Interviewer: How does an antibody grip a surface where aromatic rings lie among charges of both signs? That is the problem at this largely helical site on holo-[acyl-carrier-protein] synthase from Streptococcus pneumoniae serotype 4.

The target sequence is: MIVGHGIDIEELASIESAVTRHEGFAKRVLTAQEMERFTSLKGRRQIEYLAGRWSAKEAFSKAMGTGISKLGFQDLEVLNNERGAPYFSQAPFSGKIWLSISHTDQFVTASVILEENHES

The starting antibody Fv is: VH: QVQLVQSGAEVKKPGASVKVSCKAFGYTFTDYALHWVRQAPGQGLEWVGWIAPKKGETKYAQKFQGRVTMTRDTSISTAYMELSRLRSDDTAVYYCARSLSKSNPSIMAVWGQGTMVTVSS VL: DIQMTQSPSSVSASVGDRVTIACRASQDIFHFLNWYQQRPGKAPQLLIYAADTLQSGVPSRFSGSGSGTDFTLTINSLQPEDFATYYCQQDLDEPFTFGGGTKLEIK

Co-folded model of the target and the binder:
């Protein structure tokens, strides 16, 4: 049973500005493991990565209906599986979490669907 | 149950130093950032800096850089703030505050009772 | 440093009133905005964090809204215990600066 859905859209320019003006911005958003990947990337791909993780975490929080503050960015981790698809490796939800991230040259968007088990 | 208990009021002369303590109870001391915030009489709140107790890493507001030192003793779950070369405009209540959670270290959720520091000539 | 500007600096209101307090950041702080309540002679208390999330134990008559640079704290149906000073604070980047405060007084 689907129990939540959230979407988020972010301007890449806004994320780039934040990381440029605020040394700690990426560390606020990314876990240690995500940060390793972030620092290994350069240029546009680095900004797309950060914006994607931001958008995914915001979309998750909207799907939960609790706001990001209850969860904190550091309580959420988004990694890539063997096929390169993003997934939540860490989140305070025990059911299935469906995640999709897409981007253009200007925007990043994420969609999150929360599904509870029907088992009783 | 979670609480922060600060040392008592201090009266100092200009040019002296003061060291305020903040003892933590009811939680794992090294898991949460600690902030120091001051408030001059009749004035607003001013962020002084913070410490991550596990490694002792600190950041200070530029205004206090070179005059403030934040330390901790993890064996007694106590943080300290020392302010040197005191001036009359350092007269304030000094608060310590614990972060909301490990993952939200910048949100100040639990506050000590405050320590009045009076600097008078 | 990110400057935080609160308005008004003080407001007089009666029990039962709705009060709105504004906070403006000098640059985009997304939702990294917290609200604190300070009763006379007491330490501040966290009221709202991440712009709109109530801290545990905070009455539902308090609400926060906004993002980017413009934020609002709203108190519905003022109670006697709500007469205090309210501070906004950004926590995007150090120093984690506060607004100048808004003193809420009984009319």
């Amino acid at each position: 049973m689907i129990v939540g859905h959230g979407i988020d859209i972010e301007e890449l320019a806004s994320i780039e500005s934040a990381v440029t003006r605020h040394e700690g911005f990426a560390k606020r958003v990314l876990t240690a493991q995500e940060m390793e990947r972030f620092t290994s990337l350069k240029g546009r791909r680095q900004i797309e990565y950060l914006a994607g993780r931001w958008s995914a975490k915001e979309a998750f929080s909207k799907a939960m209906g609790t706001g990001i503050s209850k969860l904190g960015f550091q309580d959420l981790e988004v990694l890539n599986n063997e096929r390169g698809a993003p997934y939540f490796s860490q989140a305070p939800f025990s059911g299935k979490i469906w995640l999709s991230i897409s981007h253009t040259d200007q925007f990043v968007t994420a969609s999150v669907i929360l599904e509870e088990n029907h088992e009783s | 149950q979670v609480q922060l208990v600060q040392s008592g009021a201090e009266v100092k002369k200009p040019g002296a130093s003061v060291k305020v303590s903040c003892k933590a109870f009811g939680y794992t001391f090294t898991d949460y950032a600690l902030h120091w915030v001051r408030q001059a009489p009749g004035q607003g709140l001013e962020w002084v800096g913070w410490i991550a107790p596990k490694k002792g890493e600190t950041k200070y507001a530029q205004k206090f850089q070179g005059r403030v030192t934040m330390t901790r003793d993890t064996s007694i779950s106590t943080a300290y703030m020392e302010l040197s070369r005191l001036r009359s405009d350092d007269t304030a209540v000094y608060y310590c505050a614990r972060s909301l959670s490990k993952s939200n270290p910048s949100i100040m959720a639990v506050w000590g009772q405050g320590t009045m520091v009076t600097v008078s000539s | 440093d990110i400057q935080m500007t609160q308005s008004p600096s003080s407001v007089s209101a009666s029990v039962g009133d709705r009060v709105t307090i504004a906070c403006r950041a000098s640059q985009d702080i997304f939702h990294f905005l917290n609200w604190y309540q300070q009763r006379p002679g007491k330490a501040p208390q966290l009221l709202i964090y991440a712009a709109d999330t109530l801290q545990s134990g905070v009455p539902s008559r308090f609400s926060g809204s906004g993002s980017g640079t413009d934020f609002t704290l709203t108190i519905n149906s003022l109670q006697p215990e709500d007469f205090a000073t309210y501070y906004c604070q950004q926590d995007l980047d150090e120093p984690f600066t506060f607004g100048g405060g808004t003193k809420l007084e009984i009319k």

Designer: The structures and binding effects here are model predictions, so experiments might show something different. Numbering runs sequentially along each chain. I call antibody residues heavy or light, and all others belong to the target.

Interviewer: What does light Q27D, in CDR-L1, do?

Designer: It is predicted to be strongly beneficial. Light Gln27 hydrogen-bonds to target Arg21 and His22. Aspartate keeps the His22 bond and forms a salt bridge with Arg21, so charge pairing probably explains the gain. This becomes the best design so far, the base for new variants until one beats it.

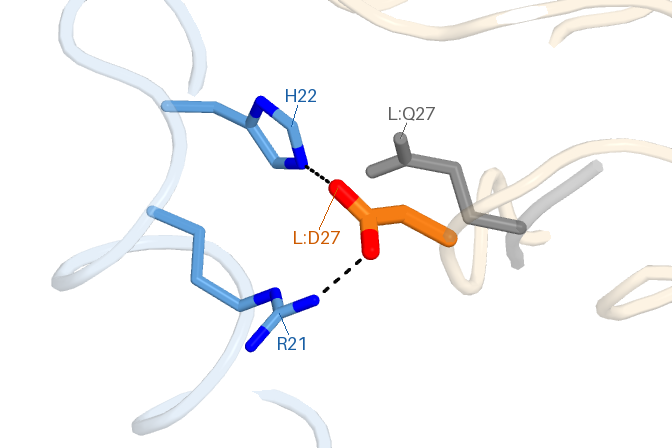
Light Q27D beside Arg21 and His22, with the old side chain gray, the new one orange and target residues blue. These views use one predicted model apiece and draw its polar contacts as dashes; some don't hold up in repeat predictions, and the text doesn't count them.

Interviewer: And light F30H, in the same loop?

Designer: That swap is computed to be unfavorable. Light Phe30 rests against target Ser14, Ile15, Ala18, Phe25 and Trp54. Histidine reaches only Phe25 and Trp54, suggesting that a smaller, polar ring covers this mostly hydrophobic patch less well.

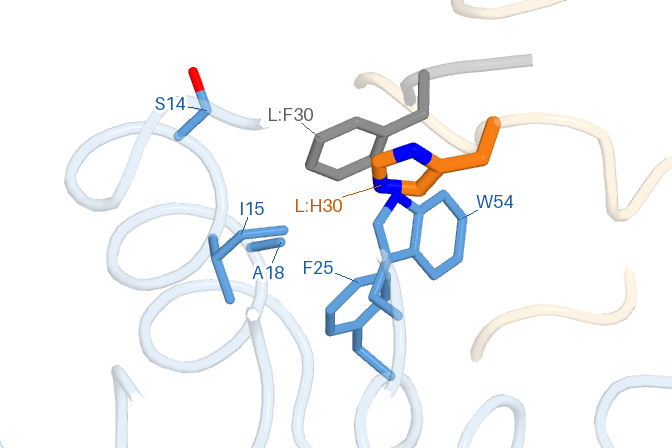
Light F30H with target Ser14, Ile15, Ala18, Phe25 and Trp54.

Interviewer: Suppose heavy S103W, in CDR-H3, joins light D91Y and D93I, in CDR-L3?

Designer: The combination is predicted to be deleterious. The original residues' hydrogen bonds to target Asp75, Arg28 and Gly24 disappear, and the antibody shifts. The tryptophan finds Ile68 and Pro92, but light Phe30 leaves Phe25. The new packing apparently cannot repay those losses.

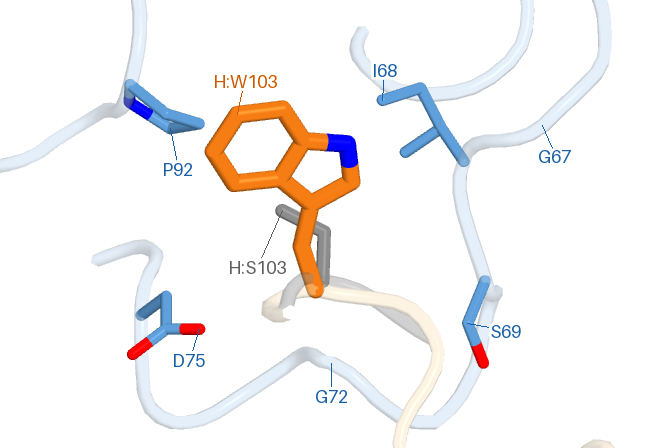
Heavy S103W near target Ile68, Asp75 and Pro92, with the old binder laid onto the new pose.

Interviewer: What about heavy D31K, N104P and S106G with light D27Q?

Designer: They are computed to be strongly unfavorable, and no reliable binding arrangement emerges. The charge that pairs with Arg21 is gone, and proline and glycine could reshape CDR-H3, but their effects cannot be separated.

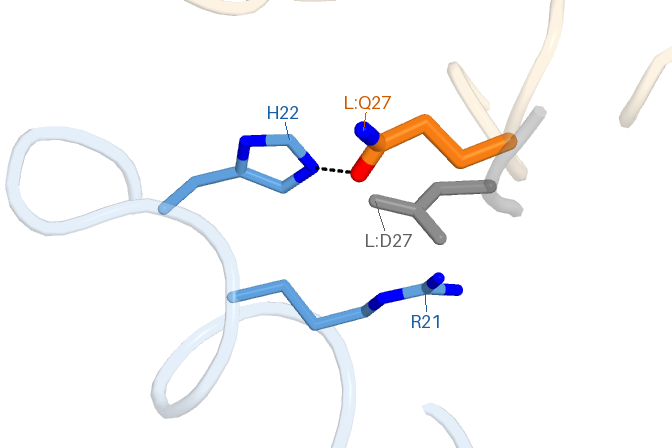
Light D27Q with target Arg21 and His22.

Interviewer: How does heavy N104E fare with light D27H, F32W and D93S?

Designer: This variant is predicted to be strongly deleterious. It alters light-chain residues that touch Arg21, His22, Arg28 and Trp54, but its placement is too uncertain to say what replaces those contacts.

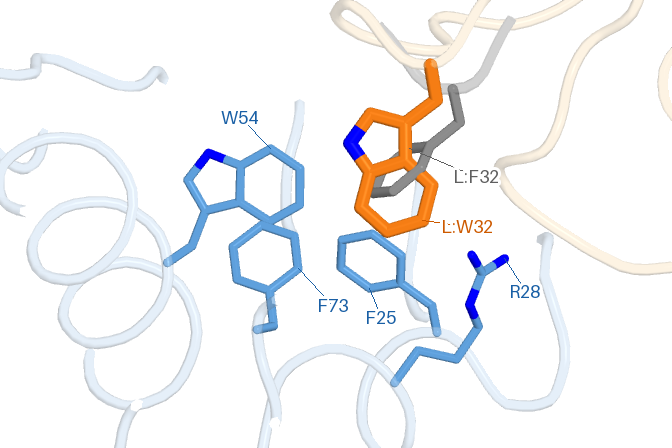
Light F32W with target Phe25, Arg28, Trp54 and Phe73.

Interviewer: And heavy E57D and N104M with light D27Q and H31N?

Designer: The computed effect is strongly unfavorable, with no dependable pose. Besides the Arg21 salt bridge, the variant gives up light His31, which lies against Trp54 and hydrogen-bonds to Glu58. Either loss might contribute.

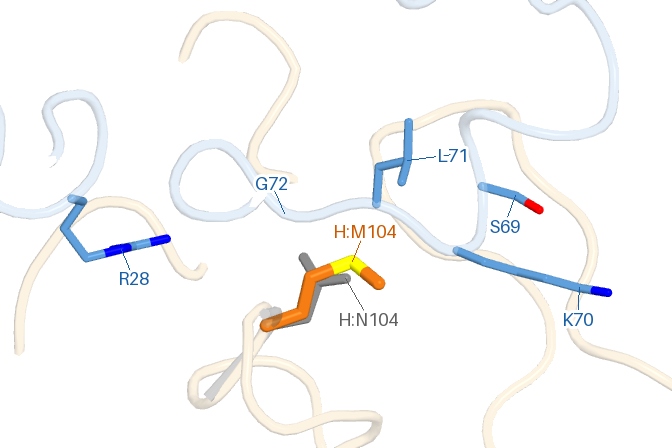
Heavy N104M near target Ser69, Lys70, Leu71 and Gly72.

Interviewer: What happens with heavy S103D plus light Y49Q and L92V?

Designer: Together they are predicted to be deleterious. Heavy Ser103 hydrogen-bonds to Asp75, whereas aspartate puts like charges together. The shorter light Val92 keeps Phe25 but loses His22. Light Gln49, in the framework, gains a bond to the Ser69 backbone, seemingly too little to compensate.

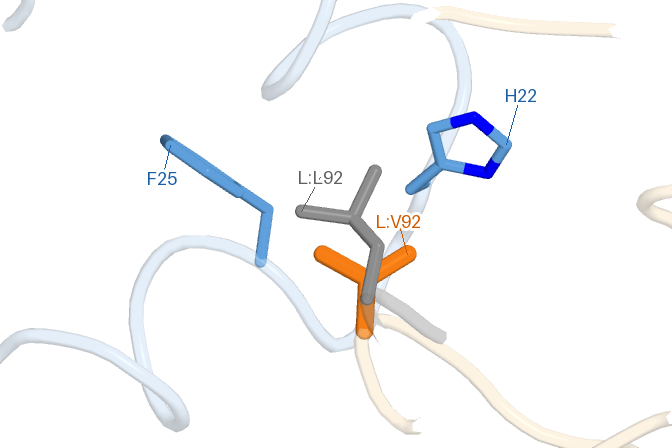
Light L92V with target His22 and Phe25.

Interviewer: Take heavy S103W and N104G with light D27Q and H31K.

Designer: That set is computed to be highly unfavorable. The Arg21 salt bridge and Glu58 hydrogen bond vanish, and the antibody moves, taking light Phe30 and Phe32 off Trp54. The tryptophan settles against Gln74 and Asp75, which probably cannot offset the disrupted light-chain contacts.

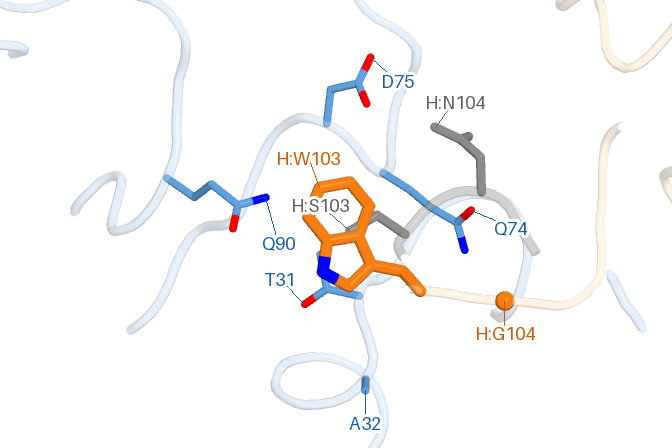
Heavy S103W and N104G near target Thr31, Gln74, Asp75 and Gln90, with the old binder laid onto the new pose.

Interviewer: What about heavy S103N and N104W with light D28Q?

Designer: They are predicted to be neutral. Heavy Asn103 keeps the Asp75 hydrogen bond and adds one to the Leu71 backbone. Heavy Trp104 lies against Ser69 and Gly72, where asparagine only grazes the loop, and light position 28 still just brushes Ser14. The added contacts bring no clear gain, so the variant is set aside.

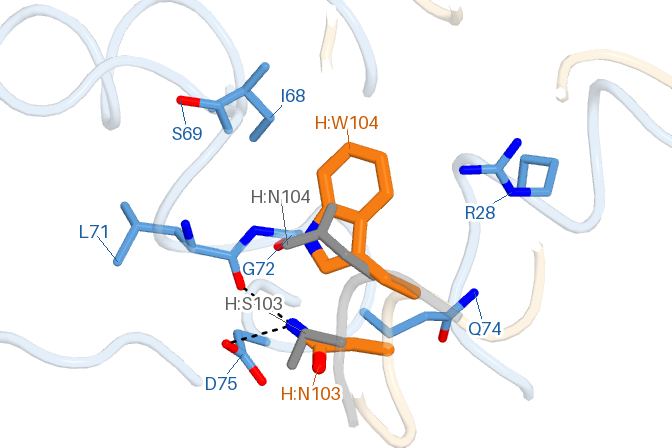
Heavy S103N and N104W with target Ser69, Leu71, Gly72 and Asp75.

Interviewer: And heavy S103D and S106E with light F32W and D91W?

Designer: This combination is computed to be unfavorable. Heavy Glu106 gains a salt bridge to Arg28, but light position 91 loses its backbone hydrogen bond to that arginine. Light Trp32 trades Phe73 for Phe25 and Val29. Heavy Asp103 again sits near Asp75, so repulsion is a plausible contributor.

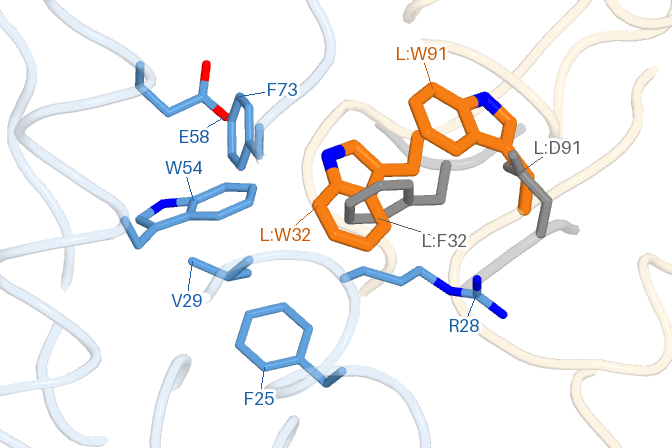
Light F32W and D91W with target Phe25, Arg28, Val29, Trp54 and Phe73.

Interviewer: What does light F30I do alone?

Designer: It is predicted to be severely deleterious, leaving no trustworthy pose. Isoleucine is hydrophobic too, so I infer that the patch around Phe25 and Trp54 also needs phenylalanine's flat shape and reach.

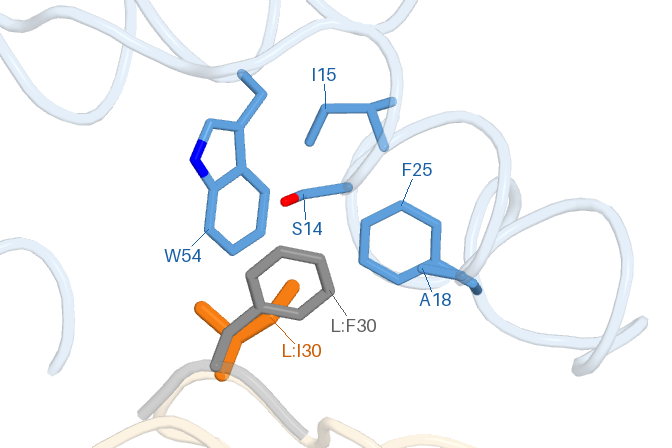
Light F30I with target Ile15, Ala18, Phe25 and Trp54.

Interviewer: And light F30T?

Designer: Threonine is also computed to be strongly unfavorable, with the placement unresolved. Being short and polar, it probably replaces little of the ring's packing.

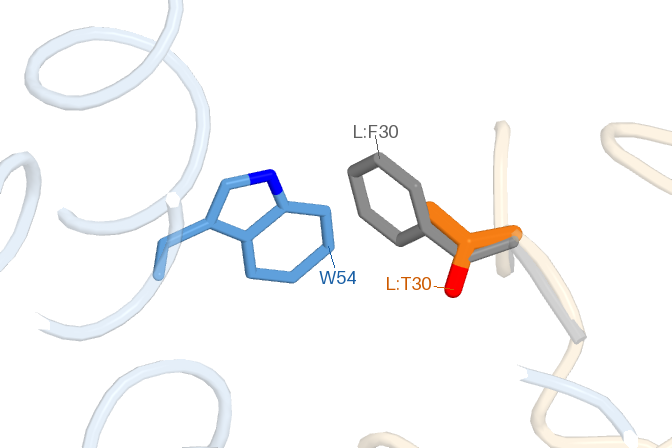
Light F30T near target Trp54, with the old binder laid onto the new pose.

Interviewer: How about light D93N?

Designer: The swap is predicted to be neutral and is not kept. Asparagine touches His22 and hydrogen-bonds to the Gly24 backbone just as aspartate does, so the charge seems dispensable.

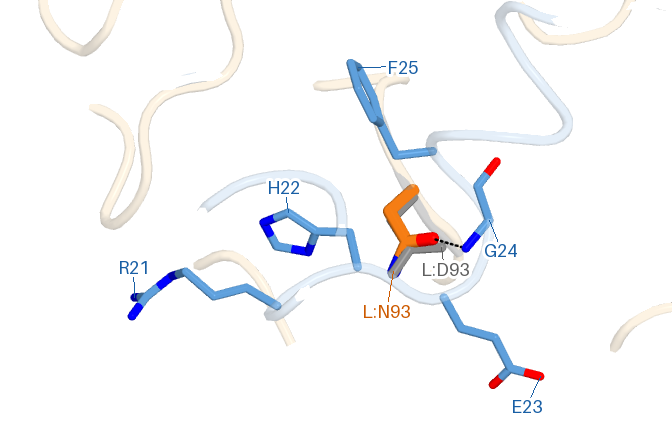
Light D93N with target His22 and Gly24.

Interviewer: What comes of light Y49W, A50K and D93K?

Designer: They are computed to be very unfavorable. Light Tyr49 and Ala50 only skim Ser69, and light Asp93 sits against His22. Larger residues might crowd those spots, and lysines might repel the target's basic residues, but without a reliable pose that is conjecture.

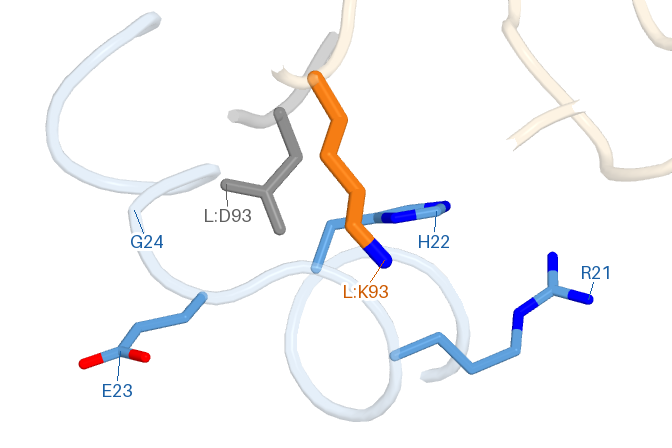
Light D93K with target Arg21, His22, Glu23 and Gly24.

Interviewer: And heavy S103K with light F30T and E94H?

Designer: The predicted effect is strongly deleterious, and the new contacts are uncertain. Light F30T is damaging alone, so losing that ring could be explanation enough. We learn little about the other swaps.

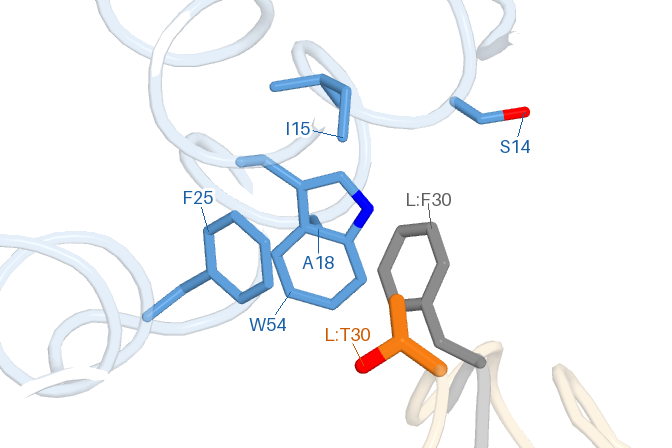
Light F30T with target Ser14, Ile15, Ala18, Phe25 and Trp54.

Interviewer: What about heavy S103N, N104W and M108L with light D28Q?

Designer: This variant is predicted to be beneficial and becomes the best design so far. Heavy Asn103 bonds to Asp75 and the Leu71 backbone. Heavy Trp104 turns a glancing contact into packing across Ile68, Ser69, Gly72 and Phe73, with a hydrogen bond to the Ser69 backbone. Only heavy M108L distinguishes this from the earlier neutral combination, yet neither methionine nor leucine steadily touches the target. Leucine may help indirectly, by positioning CDR-H3.

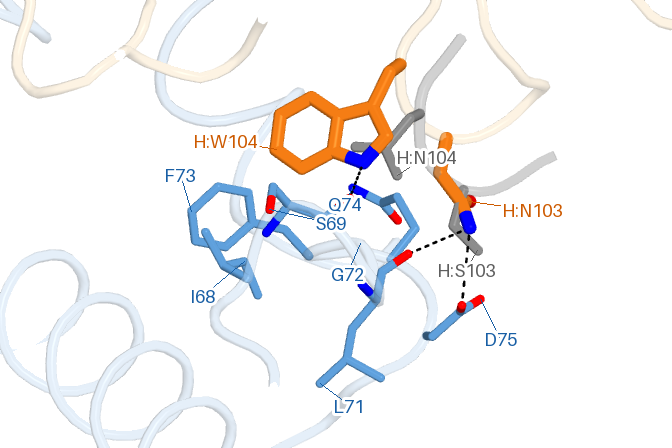
Heavy N104W and S103N with target Ile68, Ser69, Leu71, Gly72, Phe73 and Asp75.

Interviewer: On that design, what does light F30Y do?

Designer: It is computed to be strongly unfavorable. Tyrosine keeps Ala18, Phe25 and Trp54 and hydrogen-bonds to the Ser14 backbone, but loses Ile15. Heavy Asn103 and Trp104 also lose their bonds to the target backbone. Accommodating the hydroxyl may disturb the fit across the interface.

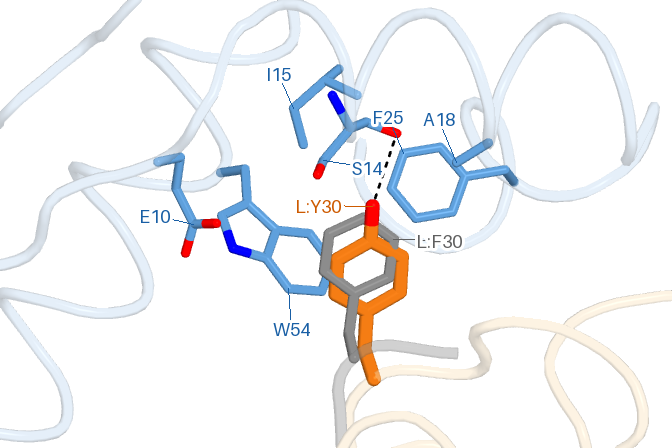
Light F30Y with target Ser14, Ile15, Ala18, Phe25 and Trp54.

Interviewer: And heavy N103Y and W104L with light Y49H and L92E?

Designer: These are predicted to be highly deleterious, with no credible pose. They replace the heavy-chain pair that holds the stretch from Ile68 to Asp75, and put a charge where light Leu92 meets His22 and Phe25. Either change could be costly.

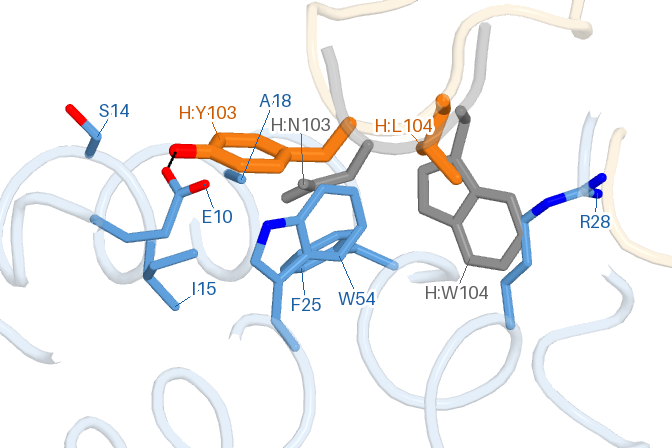
Heavy N103Y and W104L near target Ile15, Phe25, Arg28 and Trp54, with the old binder laid onto the new pose.

Interviewer: How does heavy D31K fare with light D27Q and A50N?

Designer: The set is computed to be favorable and is carried forward. Light Asn50, in CDR-L2, adds a hydrogen bond to Ser69, which alanine only rests against. Light Gln27 gives up the salt bridge but hydrogen-bonds to Arg21 and His22, while heavy Ser106 loses its bond to Arg28. Heavy position 31 has no steady contact before or after. The Ser69 bond may help, but the contacts don't fully explain the gain, and no swap is isolated.

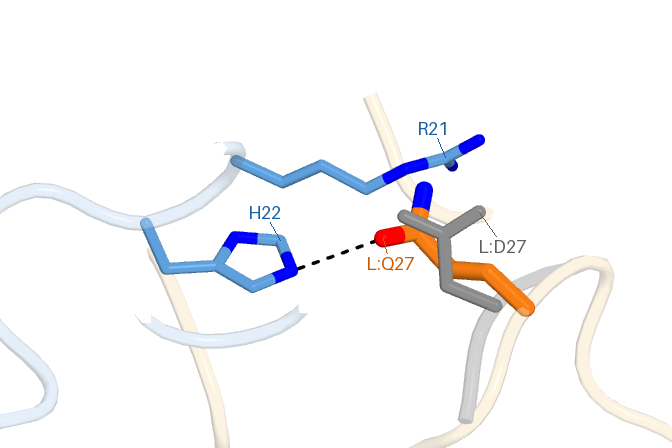
Light D27Q with target Arg21 and His22.

Interviewer: Which design is best overall?

Designer: That one, which is predicted to be far more favorable than the start and has a confidently modelled interface. It carries heavy D31K, S103N, N104W and M108L with light D28Q and A50N, while light position 27 is back to glutamine.

Its sequences are: VH: QVQLVQSGAEVKKPGASVKVSCKAFGYTFTKYALHWVRQAPGQGLEWVGWIAPKKGETKYAQKFQGRVTMTRDTSISTAYMELSRLRSDDTAVYYCARSLSKNWPSILAVWGQGTMVTVSS VL: DIQMTQSPSSVSASVGDRVTIACRASQQIFHFLNWYQQRPGKAPQLLIYNADTLQSGVPSRFSGSGSGTDFTLTINSLQPEDFATYYCQQDLDEPFTFGGGTKLEIK

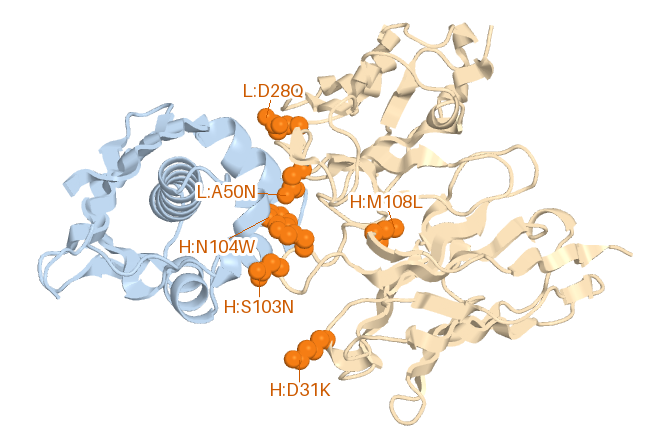
The final complex, with the target pale blue, the binder pale orange and side chains that differ from the start as orange spheres.

Interviewer: So what does this target want from a binder?

Designer: Most clearly, the predictions favor phenylalanine at light position 30, against the patch around Phe25 and Trp54. Nearby, they favor keeping light His31 for Glu58, light Phe32 and Asp91 for Arg28, and light Leu92 for His22 and Phe25, though that evidence comes from combined swaps.

Polar positions allow more choice. Light position 93 accepts aspartate or asparagine. Light position 27 suits a partner for Arg21 and His22: aspartate wins the direct comparison, although glutamine serves in the best design. Along Ile68 to Asp75, the favored combination is hydrogen-bonding asparagines at heavy 103 and light 50 with a broad tryptophan at heavy 104, accompanied by heavy Leu108.

The predictions argue against smaller, branched or more polar replacements for light Phe30, even tyrosine. More tentatively, they disfavor an acid at heavy 103 facing Asp75, and bulky swaps that gain contacts elsewhere while pulling the light chain off the aromatic patch.